The target is a transcriptional repressor from a Chloroflexota bacterium, possibly a single domain of it. Its binding site spans helices, strands and adjoining loops, where aliphatic and aromatic side chains lie among charged ones.

Target sequence: MTSTLVSEASKRLANQGGRMTSQRRLILETLEAESSHPTAEDLFRALKPSLPALNLSTVYRTLRWLEQEGLISSRWFREGRYQERFDPTLKTDHYHFLCTNCQRVIEFGNPEADRIIEQFERSYGARVESSAIVLYGLCASCSH

The starting design is a 74-residue minibinder: NNLEKYFKGEYAKEKYKAALNFVELMLDATDDQVKESVKDFVDFRVGKGLSKEEMESLKKDLFEYVLKLKKERQ

The predicted pose of the binder on its target:
Amino acid sequence: MTSTLVSEASKRLANQGGRMTSQRRLILETLEAESSHPTAEDLFRALKPSLPALNLSTVYRTLRWLEQEGLISSRWFREGRYQERFDPTLKTDHYHFLCTNCQRVIEFGNPEADRIIEQFERSYGARVESSAIVLYGLCASCSH
Amino acid sequence: NNLEKYFKGEYAKEKYKAALNFVELMLDATDDQVKESVKDFVDFRVGKGLSKEEMESLKKDLFEYVLKLKKERQ
């Protein structure tokens, strides 16, 4: 089973004369599988049972390289613990909700957000190249 | 500890909490792993917005704090 992140990272490594090690592959697979967009420290904790000798520095360097290659993005959320999180999604059209109580991240899409962006471009004569919308509040479980 | 002074401005509270969590994770690491990870933690996770002098000072203080706590656990 080949993930999209692993496949793209392997191409970049091959072009740079490097290779996809088993440790590196597991880091990427774990990152891509996490629905919560983990912090680097969350990722490290999740990997330690499978990779007892893993150095946290290896996780940091891997995430930094992925970000420099444009394969992941990062953002700080203003609420909760471990606020900088890493999004393995290659597409940029998703928005995020952060529960300020349990730190659950919910990805969502909204066609009407495209209309808002288009209206802004018309009104200001601008070209929008990217957007980021984060909602903060309580999820269904925490609101009741 | 003497770490909170480094974290001002945008996401200051979040960065400080990240540093405390980092310290906890390093209590089970070797001294060499701590040294390497402190460098990358500061350079990669929390150092944006600090001067080069502040970054080096933070690396020193963070390393010393981790080693102090590791010794106290023994």
């Amino acid at each position: 089973m080949t993930s999209t992140l692993v496949s793209e990272a392997s191409k970049r490594l091959a072009n740079q004369g490097g290779r996809m090690t088993s440790q590196r592959r597991l880091i990427l697979e774990t990152l891509e599988a996490e629905s919560s967009h983990p912090t680097a420290e969350d990722l490290f904790r999740a990997l330690k049972p499978s990779l007892p000798a893993l150095n946290l520095s290896t996780v940091y360097r891997t995430l930094r390289w992925l970000e420099q290659e444009g394969l992941i993005s990062s953002r700080w959320f203003r609420e909760g613990r471990y606020q900088e999180r890493f999004d393995p999604t290659l597409k940029t059209d998703h928005y995020h909700f952060l529960c300020t109580n349990c730190q659950r991240v919910i990805e969502f899409g909204n066609p009407e957000a495209d209309r808002i962006i288009e209206q802004f471009e018309r009104s200001y004569g601008a070209r929008v190249e990217s957007s980021a919308i984060v909602l903060y509040g309580l999820c269904a479980s925490c609101s009741h | 500890n003497n770490l909170e002074k480094y974290f001002k401005g945008e996401y200051a509270k979040e960065k400080y909490k990240a540093a405390l969590n980092f310290v906890e994770l390093m209590l089970d690491a070797t001294d060499d792993q701590v040294k390497e990870s402190v460098k990358d933690f500061v350079d990669f996770r929390v150092g944006k917005g600090l001067s080069k002098e502040e970054m080096e000072s933070l690396k020193k203080d963070l390393f010393e704090y981790v080693l102090k706590l590791k010794k106290e656990r023994q």

The binder meets the site mainly through two helices. Helix 1 runs past target Trp76, Glu41 and Leu56, while helix 2 lies along target Asn55, Tyr60 and Arg64. All structures and outcomes here are computed, and none has been checked by experiment. Each step mutates the template, meaning the best design so far, and is judged against it.

## Step 1: Asn21

The binder receives glutamine in place of Asn21, a helix 1 residue that hydrogen-bonds to target Arg45 and Tyr82. The mutation is predicted to be tolerated, with no advantage, and is not kept. Gln21 bonds to target Gln83 instead, and binder Glu14 picks up Tyr82, so the exchanges may cancel out.

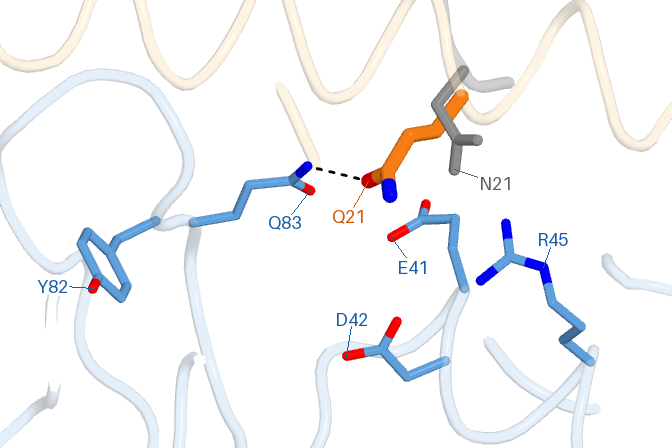
Glutamine (orange) in place of Asn21 (gray), with target residues including Arg45, Tyr82 and Gln83 in blue. Dashes in these pictures mark polar contacts in a single prediction; the discussion ignores those that don't recur across predictions.

## Step 2: Glu14 and Phe44

This step pairs aspartate in place of Glu14, which touches target Trp76, Arg78 and Gln83, with lysine in place of Phe44, which rests against target Tyr60, Leu63, Arg64 and Phe86. The modelled interface deteriorates sharply, and no reliable bound arrangement emerges. A positive charge near Arg64 could be responsible, though the shorter acid may also contribute.

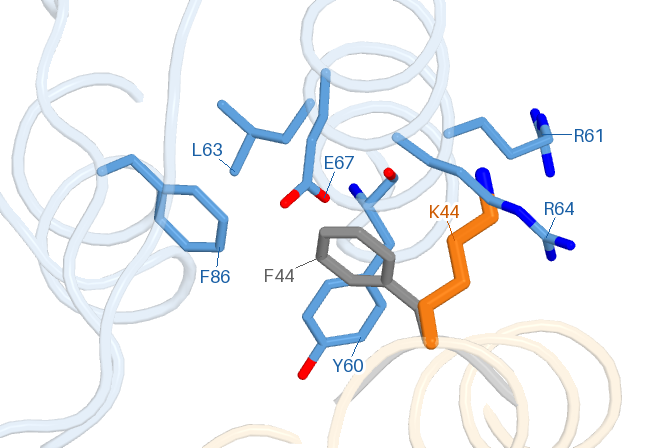
Lysine in place of binder Phe44, overlaid on the template's pose near target Tyr60, Leu63, Arg64 and Phe86.

## Step 3: Phe44

Tyrosine in place of Phe44 adds a hydroxyl to the binder ring facing target Tyr60, Leu63, Arg64 and Phe86. The variant is about level by the score, and the template stands. Only the Arg64 contact persists, suggesting that the full set is not essential.

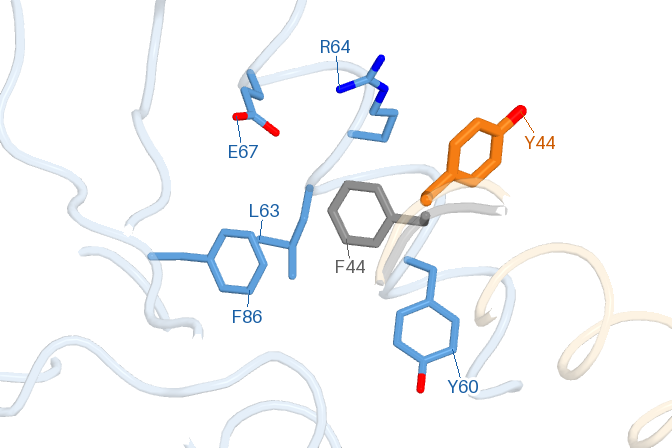
Tyrosine in place of binder Phe44, beside target Tyr60, Arg64 and Phe86.

## Step 4: Val34

Helix 2 takes isoleucine in place of Val34, which has no persistent contact with the target. The modelled interface is essentially unchanged, and valine stays. Isoleucine also makes no lasting contact, which probably explains the indifference.

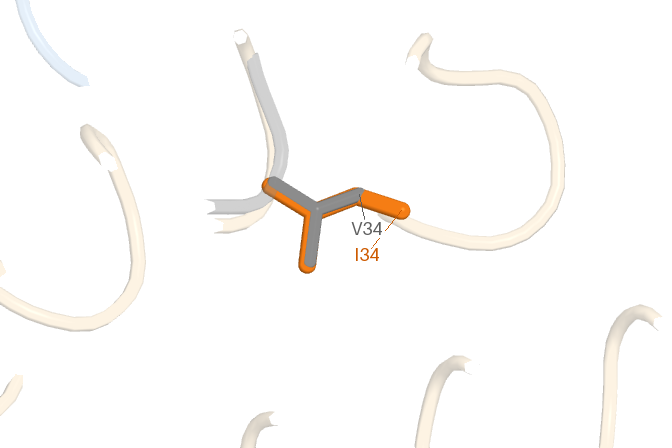
Isoleucine in place of Val34, with no target residue near enough to show.

## Step 5: Met26

Phenylalanine in place of Met26 alters a helix 1 contact with target Leu56. This is expected to be a much weaker binder, and it cannot be placed on the target with confidence. A rigid ring may not fit where flexible methionine does.

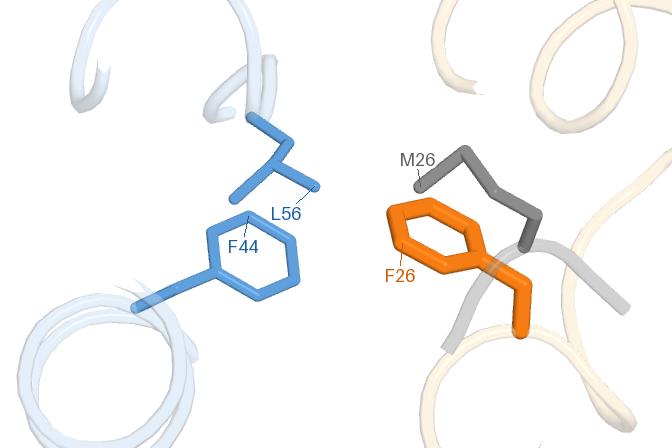
Phenylalanine in place of Met26, near target Phe44 and Leu56.

## Step 6: Glu14 and Asp40

Aspartate in place of Glu14 now accompanies asparagine in place of Asp40. Glu14 lies against target Trp76, Arg78 and Gln83, while Asp40 hydrogen-bonds to target Ser57, touches Tyr60 and forms a salt bridge with Arg61. The pair is predicted to be severely damaging and leaves the binding geometry uncertain. Neutralizing Asp40 would remove its salt bridge, but Asp14 also features in step 2, so either could be responsible.

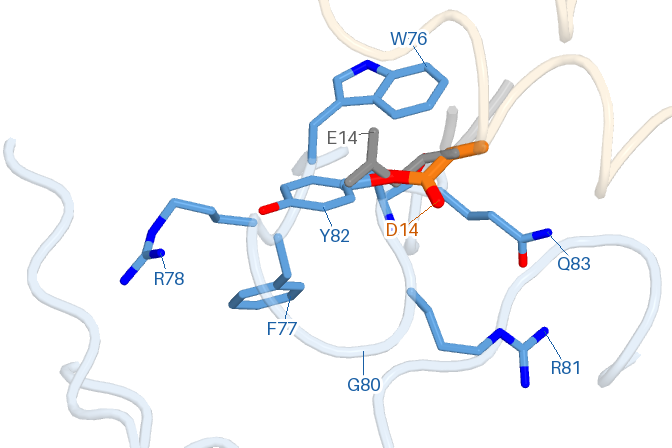
Aspartate in place of Glu14, near target Trp76, Arg78 and Gln83.

## Step 7: Lys15

The mutation is histidine in place of Lys15, whose side chain leans on target Trp76. Predicted binding is about the same, and lysine is retained. His15 has no steady partner, and binder Tyr11 loses target Trp76 and Phe77. A new hydrogen bond from binder Gln33 to the backbone of target Ala53 may compensate.

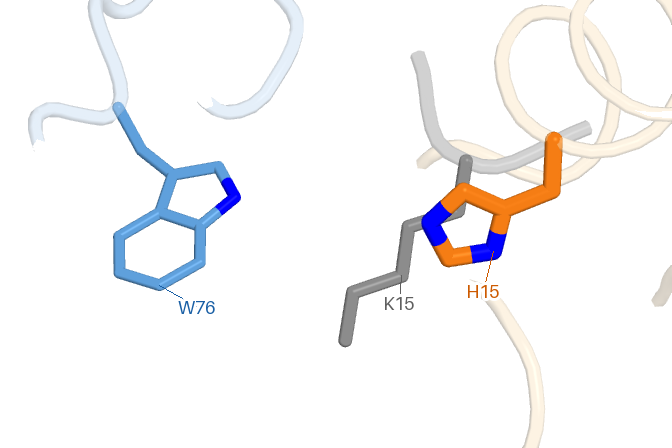
Histidine in place of Lys15, beside target Trp76.

## Step 8: Phe22 and Leu25

Helix 1 receives tyrosine in place of Phe22, which contacts target Leu56 and Tyr60, and glutamine in place of Leu25, which contacts target Glu41, Phe44 and Arg45. The result is far inferior by the score, with no dependable model of the complex. Both mutations bring polar groups into a hydrophobic patch, where burial is probably costly, but their effects cannot be separated.

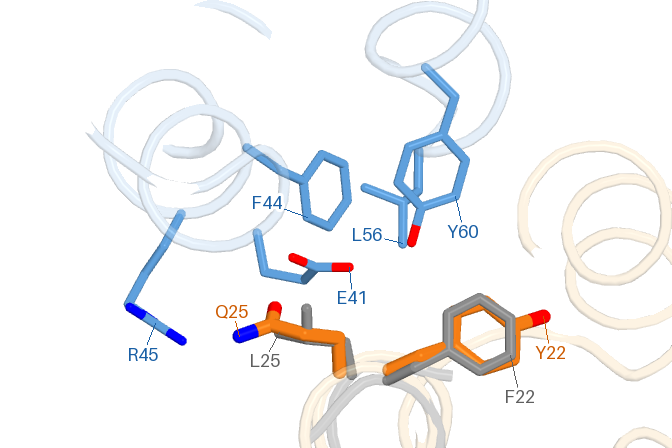
Tyrosine in place of Phe22 and glutamine in place of Leu25, facing target Phe44, Leu56 and Tyr60.

## Step 9: Gln33

Proline in place of Gln33 changes a helix 2 residue that touches target Asn55. It is predicted to be tolerated, without displacing the template. Pro33 keeps that contact while others shift: target Leu56 trades binder Met26 for Leu25 and gains a backbone hydrogen bond from binder Asp32, whereas binder Tyr11 and Glu36 lose hydrogen bonds. Gains and losses apparently balance.

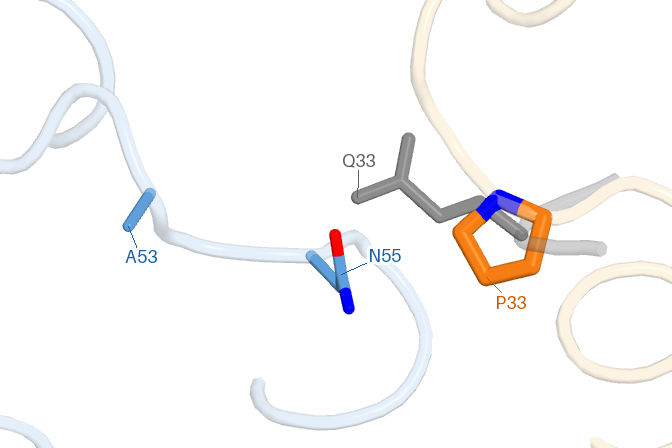
Proline in place of Gln33, near target Ala53 and Asn55.

## Step 10: Asn21 and Leu25

Proline in place of Asn21 is combined with valine in place of Leu25. The asparagine bonds to target Arg45 and Tyr82, and the leucine covers target Glu41, Phe44 and Arg45. The modelled interface deteriorates. Pro21 touches target Glu41 without those hydrogen bonds, and Val25 meets target Phe44 and Leu56. Both residues also suit a helix poorly, which may add to the cost.

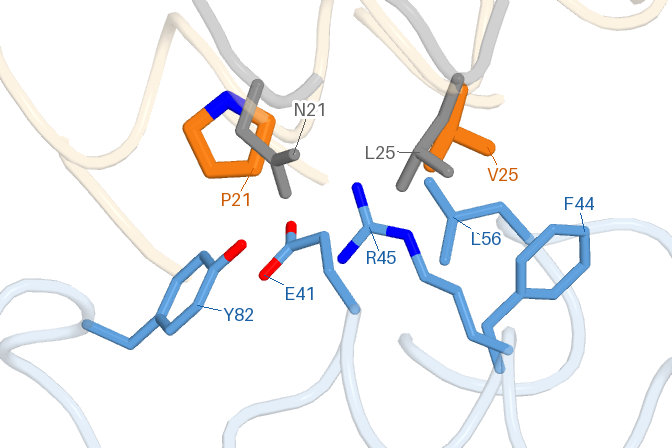
Proline in place of Asn21 and valine in place of Leu25, near target Glu41, Phe44, Arg45 and Leu56.

## Step 11: Arg45

The binder takes tyrosine in place of Arg45, which forms salt bridges with target Glu41 and Glu84 and touches Tyr60. A weaker binder is expected. The ring lies against target Ala40, Tyr60, Trp76 and Glu84, but this broader packing seems not to repay the lost charge pairing.

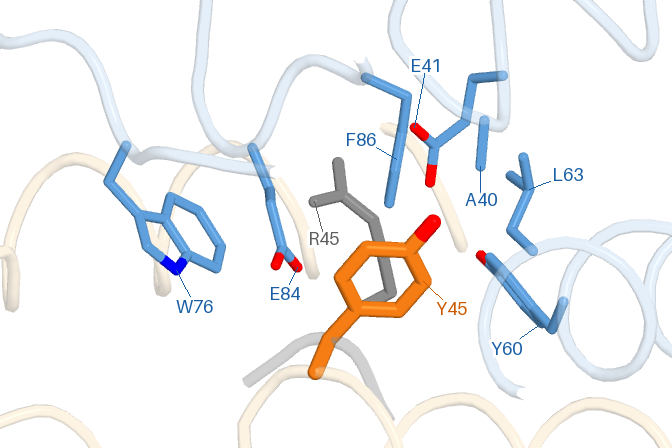
Tyrosine in place of binder Arg45, among target Glu41, Tyr60, Trp76 and Glu84.

## Step 12: Leu25

Phenylalanine in place of Leu25 enlarges the side chain lying on target Glu41, Phe44 and Arg45. The mutation is predicted to be highly damaging, and the binder finds no well-defined position. The space probably cannot accommodate an aromatic ring.

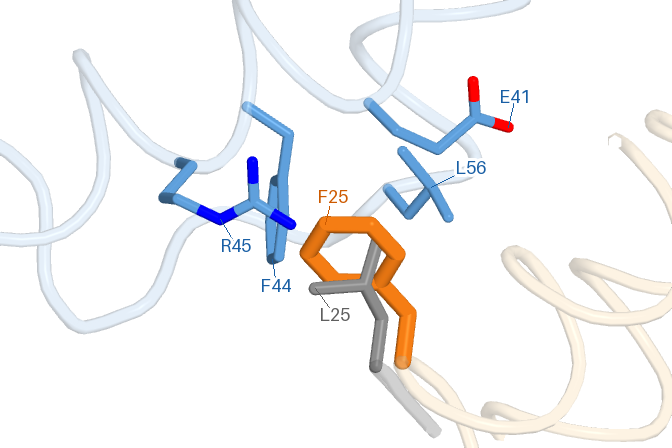
Phenylalanine in place of Leu25, near target Glu41, Phe44, Arg45 and Leu56.

## Step 13: Gln33

Valine in place of Gln33 revisits the contact with target Asn55. The variant is inferior by the score. Val33 still touches Asn55, but binder Glu36 loses its hydrogen bond there, and the bonds to target Ser57 rearrange. Because the tolerated proline costs the same Glu36 bond, the contacts offer no clear explanation.

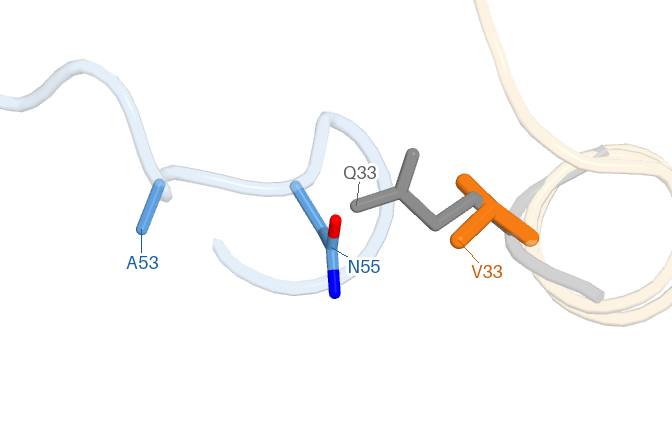
Valine in place of Gln33, near target Ala53 and Asn55.

## Step 14: Phe44

Helix 2 receives arginine in place of Phe44, the ring against target Tyr60, Leu63, Arg64 and Phe86. The modelled interface deteriorates greatly, leaving no trustworthy placement. Repulsion from target Arg61 and Arg64 is a plausible cause, consistent with the lysine variant in step 2.

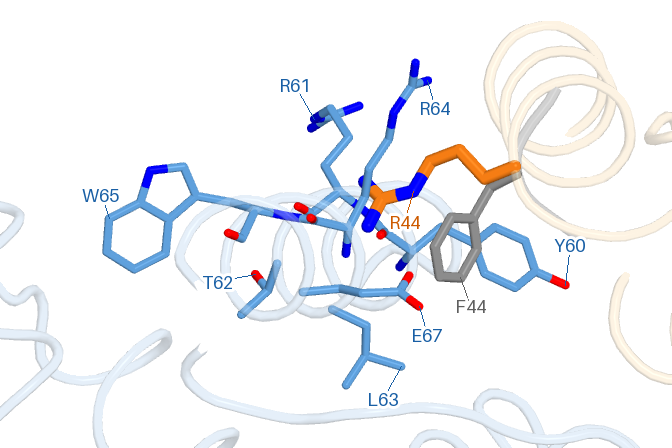
Arginine in place of binder Phe44, overlaid on the template's pose near target Tyr60, Arg61 and Arg64.

## Step 15: Ala18 and Asn21

Helix 1 takes leucine in place of Ala18, which has no steady target contact, and glutamate in place of Asn21, which bonds to target Arg45 and Tyr82. The modelled interface improves, and this design becomes the template. Both new side chains touch target Glu41, and Glu21 forms a salt bridge with target Arg45. Binder Tyr11, Glu14 and Lys15 gain target Tyr82, while Tyr11 leaves Trp76 and Phe77. Added packing, charge pairing or both may account for the gain.

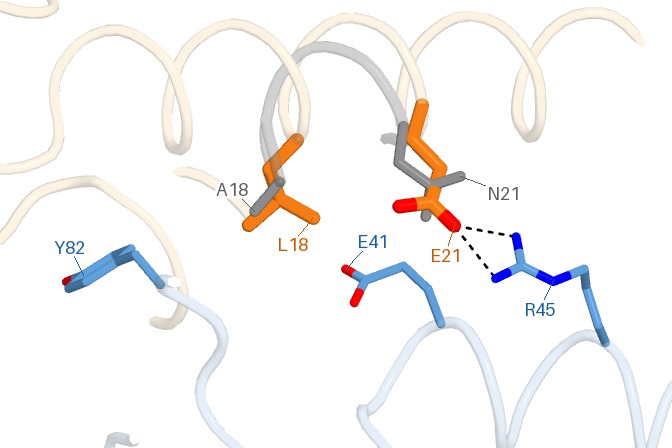
Leucine in place of Ala18 and glutamate in place of Asn21, near target Glu41, Arg45 and Tyr82.

## Step 16: Glu21 and Met26

Glutamine in place of Glu21, the partner of target Glu41 and Arg45, comes with tyrosine in place of Met26, which touches target Leu56. The variant is expected to be a far weaker binder, and its bound orientation is unresolved. Steps 1 and 5 point toward the ring at position 26, although losing the salt bridge may matter too.

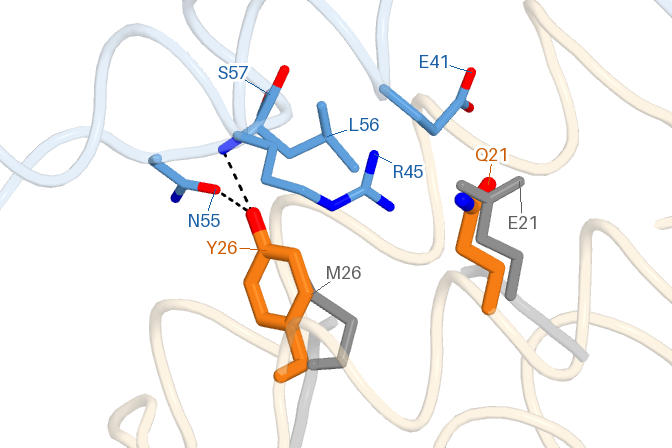
Glutamine in place of Glu21 and tyrosine in place of Met26, near target Glu41, Arg45 and Leu56.

## Step 17: Phe44

Arginine in place of Phe44 is applied to the current template, where the binder's ring contacts target Tyr60, Arg64 and Phe86. It is again predicted to be severely damaging, with no convincing complex. The helix 1 mutations apparently do not offset the likely repulsion.

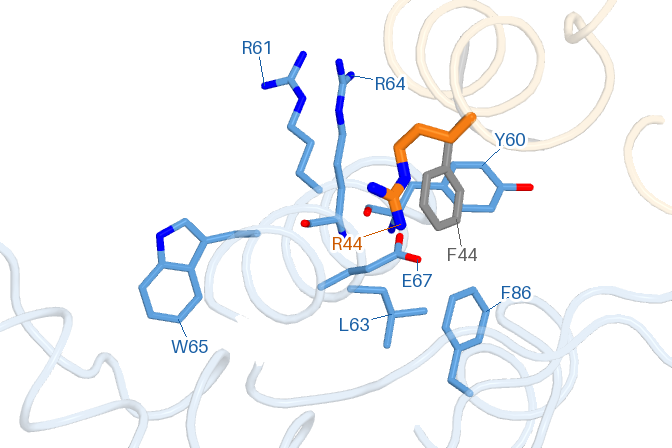
Arginine in place of binder Phe44, overlaid on the template's pose beside target Arg61, Arg64 and Phe86.

## Step 18: Phe44

Leucine in place of Phe44 substitutes an aliphatic side chain for the binder ring on target Tyr60, Arg64 and Phe86. The mutation is predicted to be advantageous and is carried forward. Leu44 contacts target Tyr60, Arg61 and Arg64, and its backbone hydrogen-bonds to Arg64. Binder Tyr11, Glu14 and Lys15 also settle against target Trp76. The smaller, uncharged side chain may let helix 2 seat more snugly.

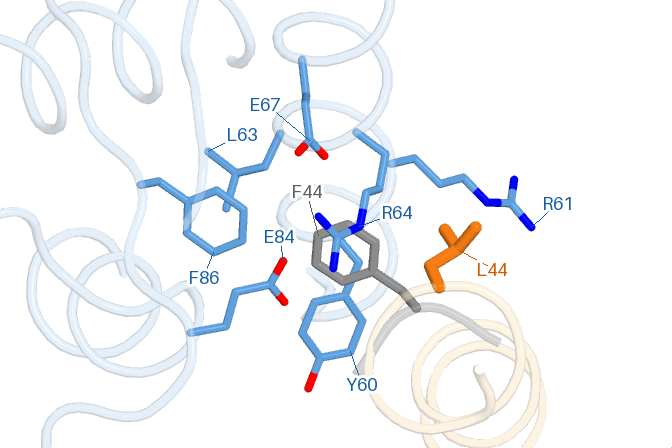
Leucine in place of binder Phe44, near target Tyr60, Arg61 and Arg64.

## The resulting design

The best design carries leucine in place of Ala18, glutamate in place of Asn21 and leucine in place of Phe44. It is far superior to the start by the score, and its interface is predicted with confidence.

Final sequence: NNLEKYFKGEYAKEKYKLALEFVELMLDATDDQVKESVKDFVDLRVGKGLSKEEMESLKKDLFEYVLKLKKERQ

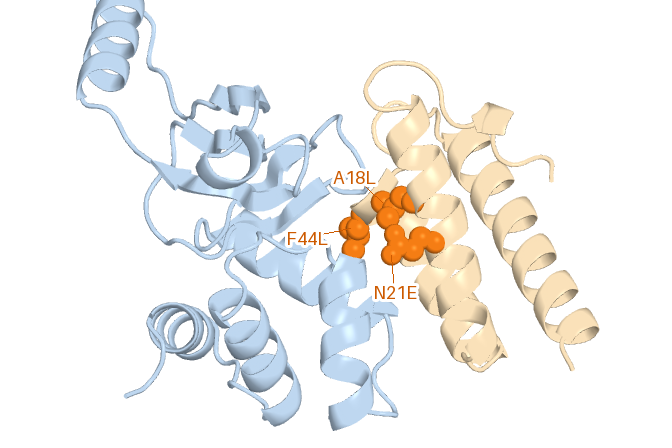
The whole final complex, with the target in pale blue, the binder in pale orange and the mutated side chains as orange spheres.

## What the predictions favor

On binder helix 1, the predictions favor a hydrophobic face of Phe22, Leu25 and Met26 over target Phe44, Leu56 and Tyr60. Beside it, Leu18 and Glu21 are favored as a pair, covering target Glu41 and offering an acid to target Arg45. Binder Tyr11, Glu14 and Lys15 meet target Trp76 through contacts that appear more adaptable.

On helix 2, the best design matches the target's charges: binder Glu36 and Asp40 pair with target Arg61, and binder Arg45 with target Glu41 and Glu84. Binder Ser37 hydrogen-bonds to target Asn55 and Ser57, and binder Phe41 rests on target Tyr60, though neither is varied. Binder position 44 favors an uncharged, hydrophobic side chain, with leucine ahead of phenylalanine and tyrosine.

In the binder, the predictions disfavor positive charge at 44, aromatic rings at 25 or 26, valine at 33 and tyrosine at 45. Asp14, Asn40, Pro21, Tyr22, Gln25 and Val25 also warrant caution, although each appears only alongside another mutation.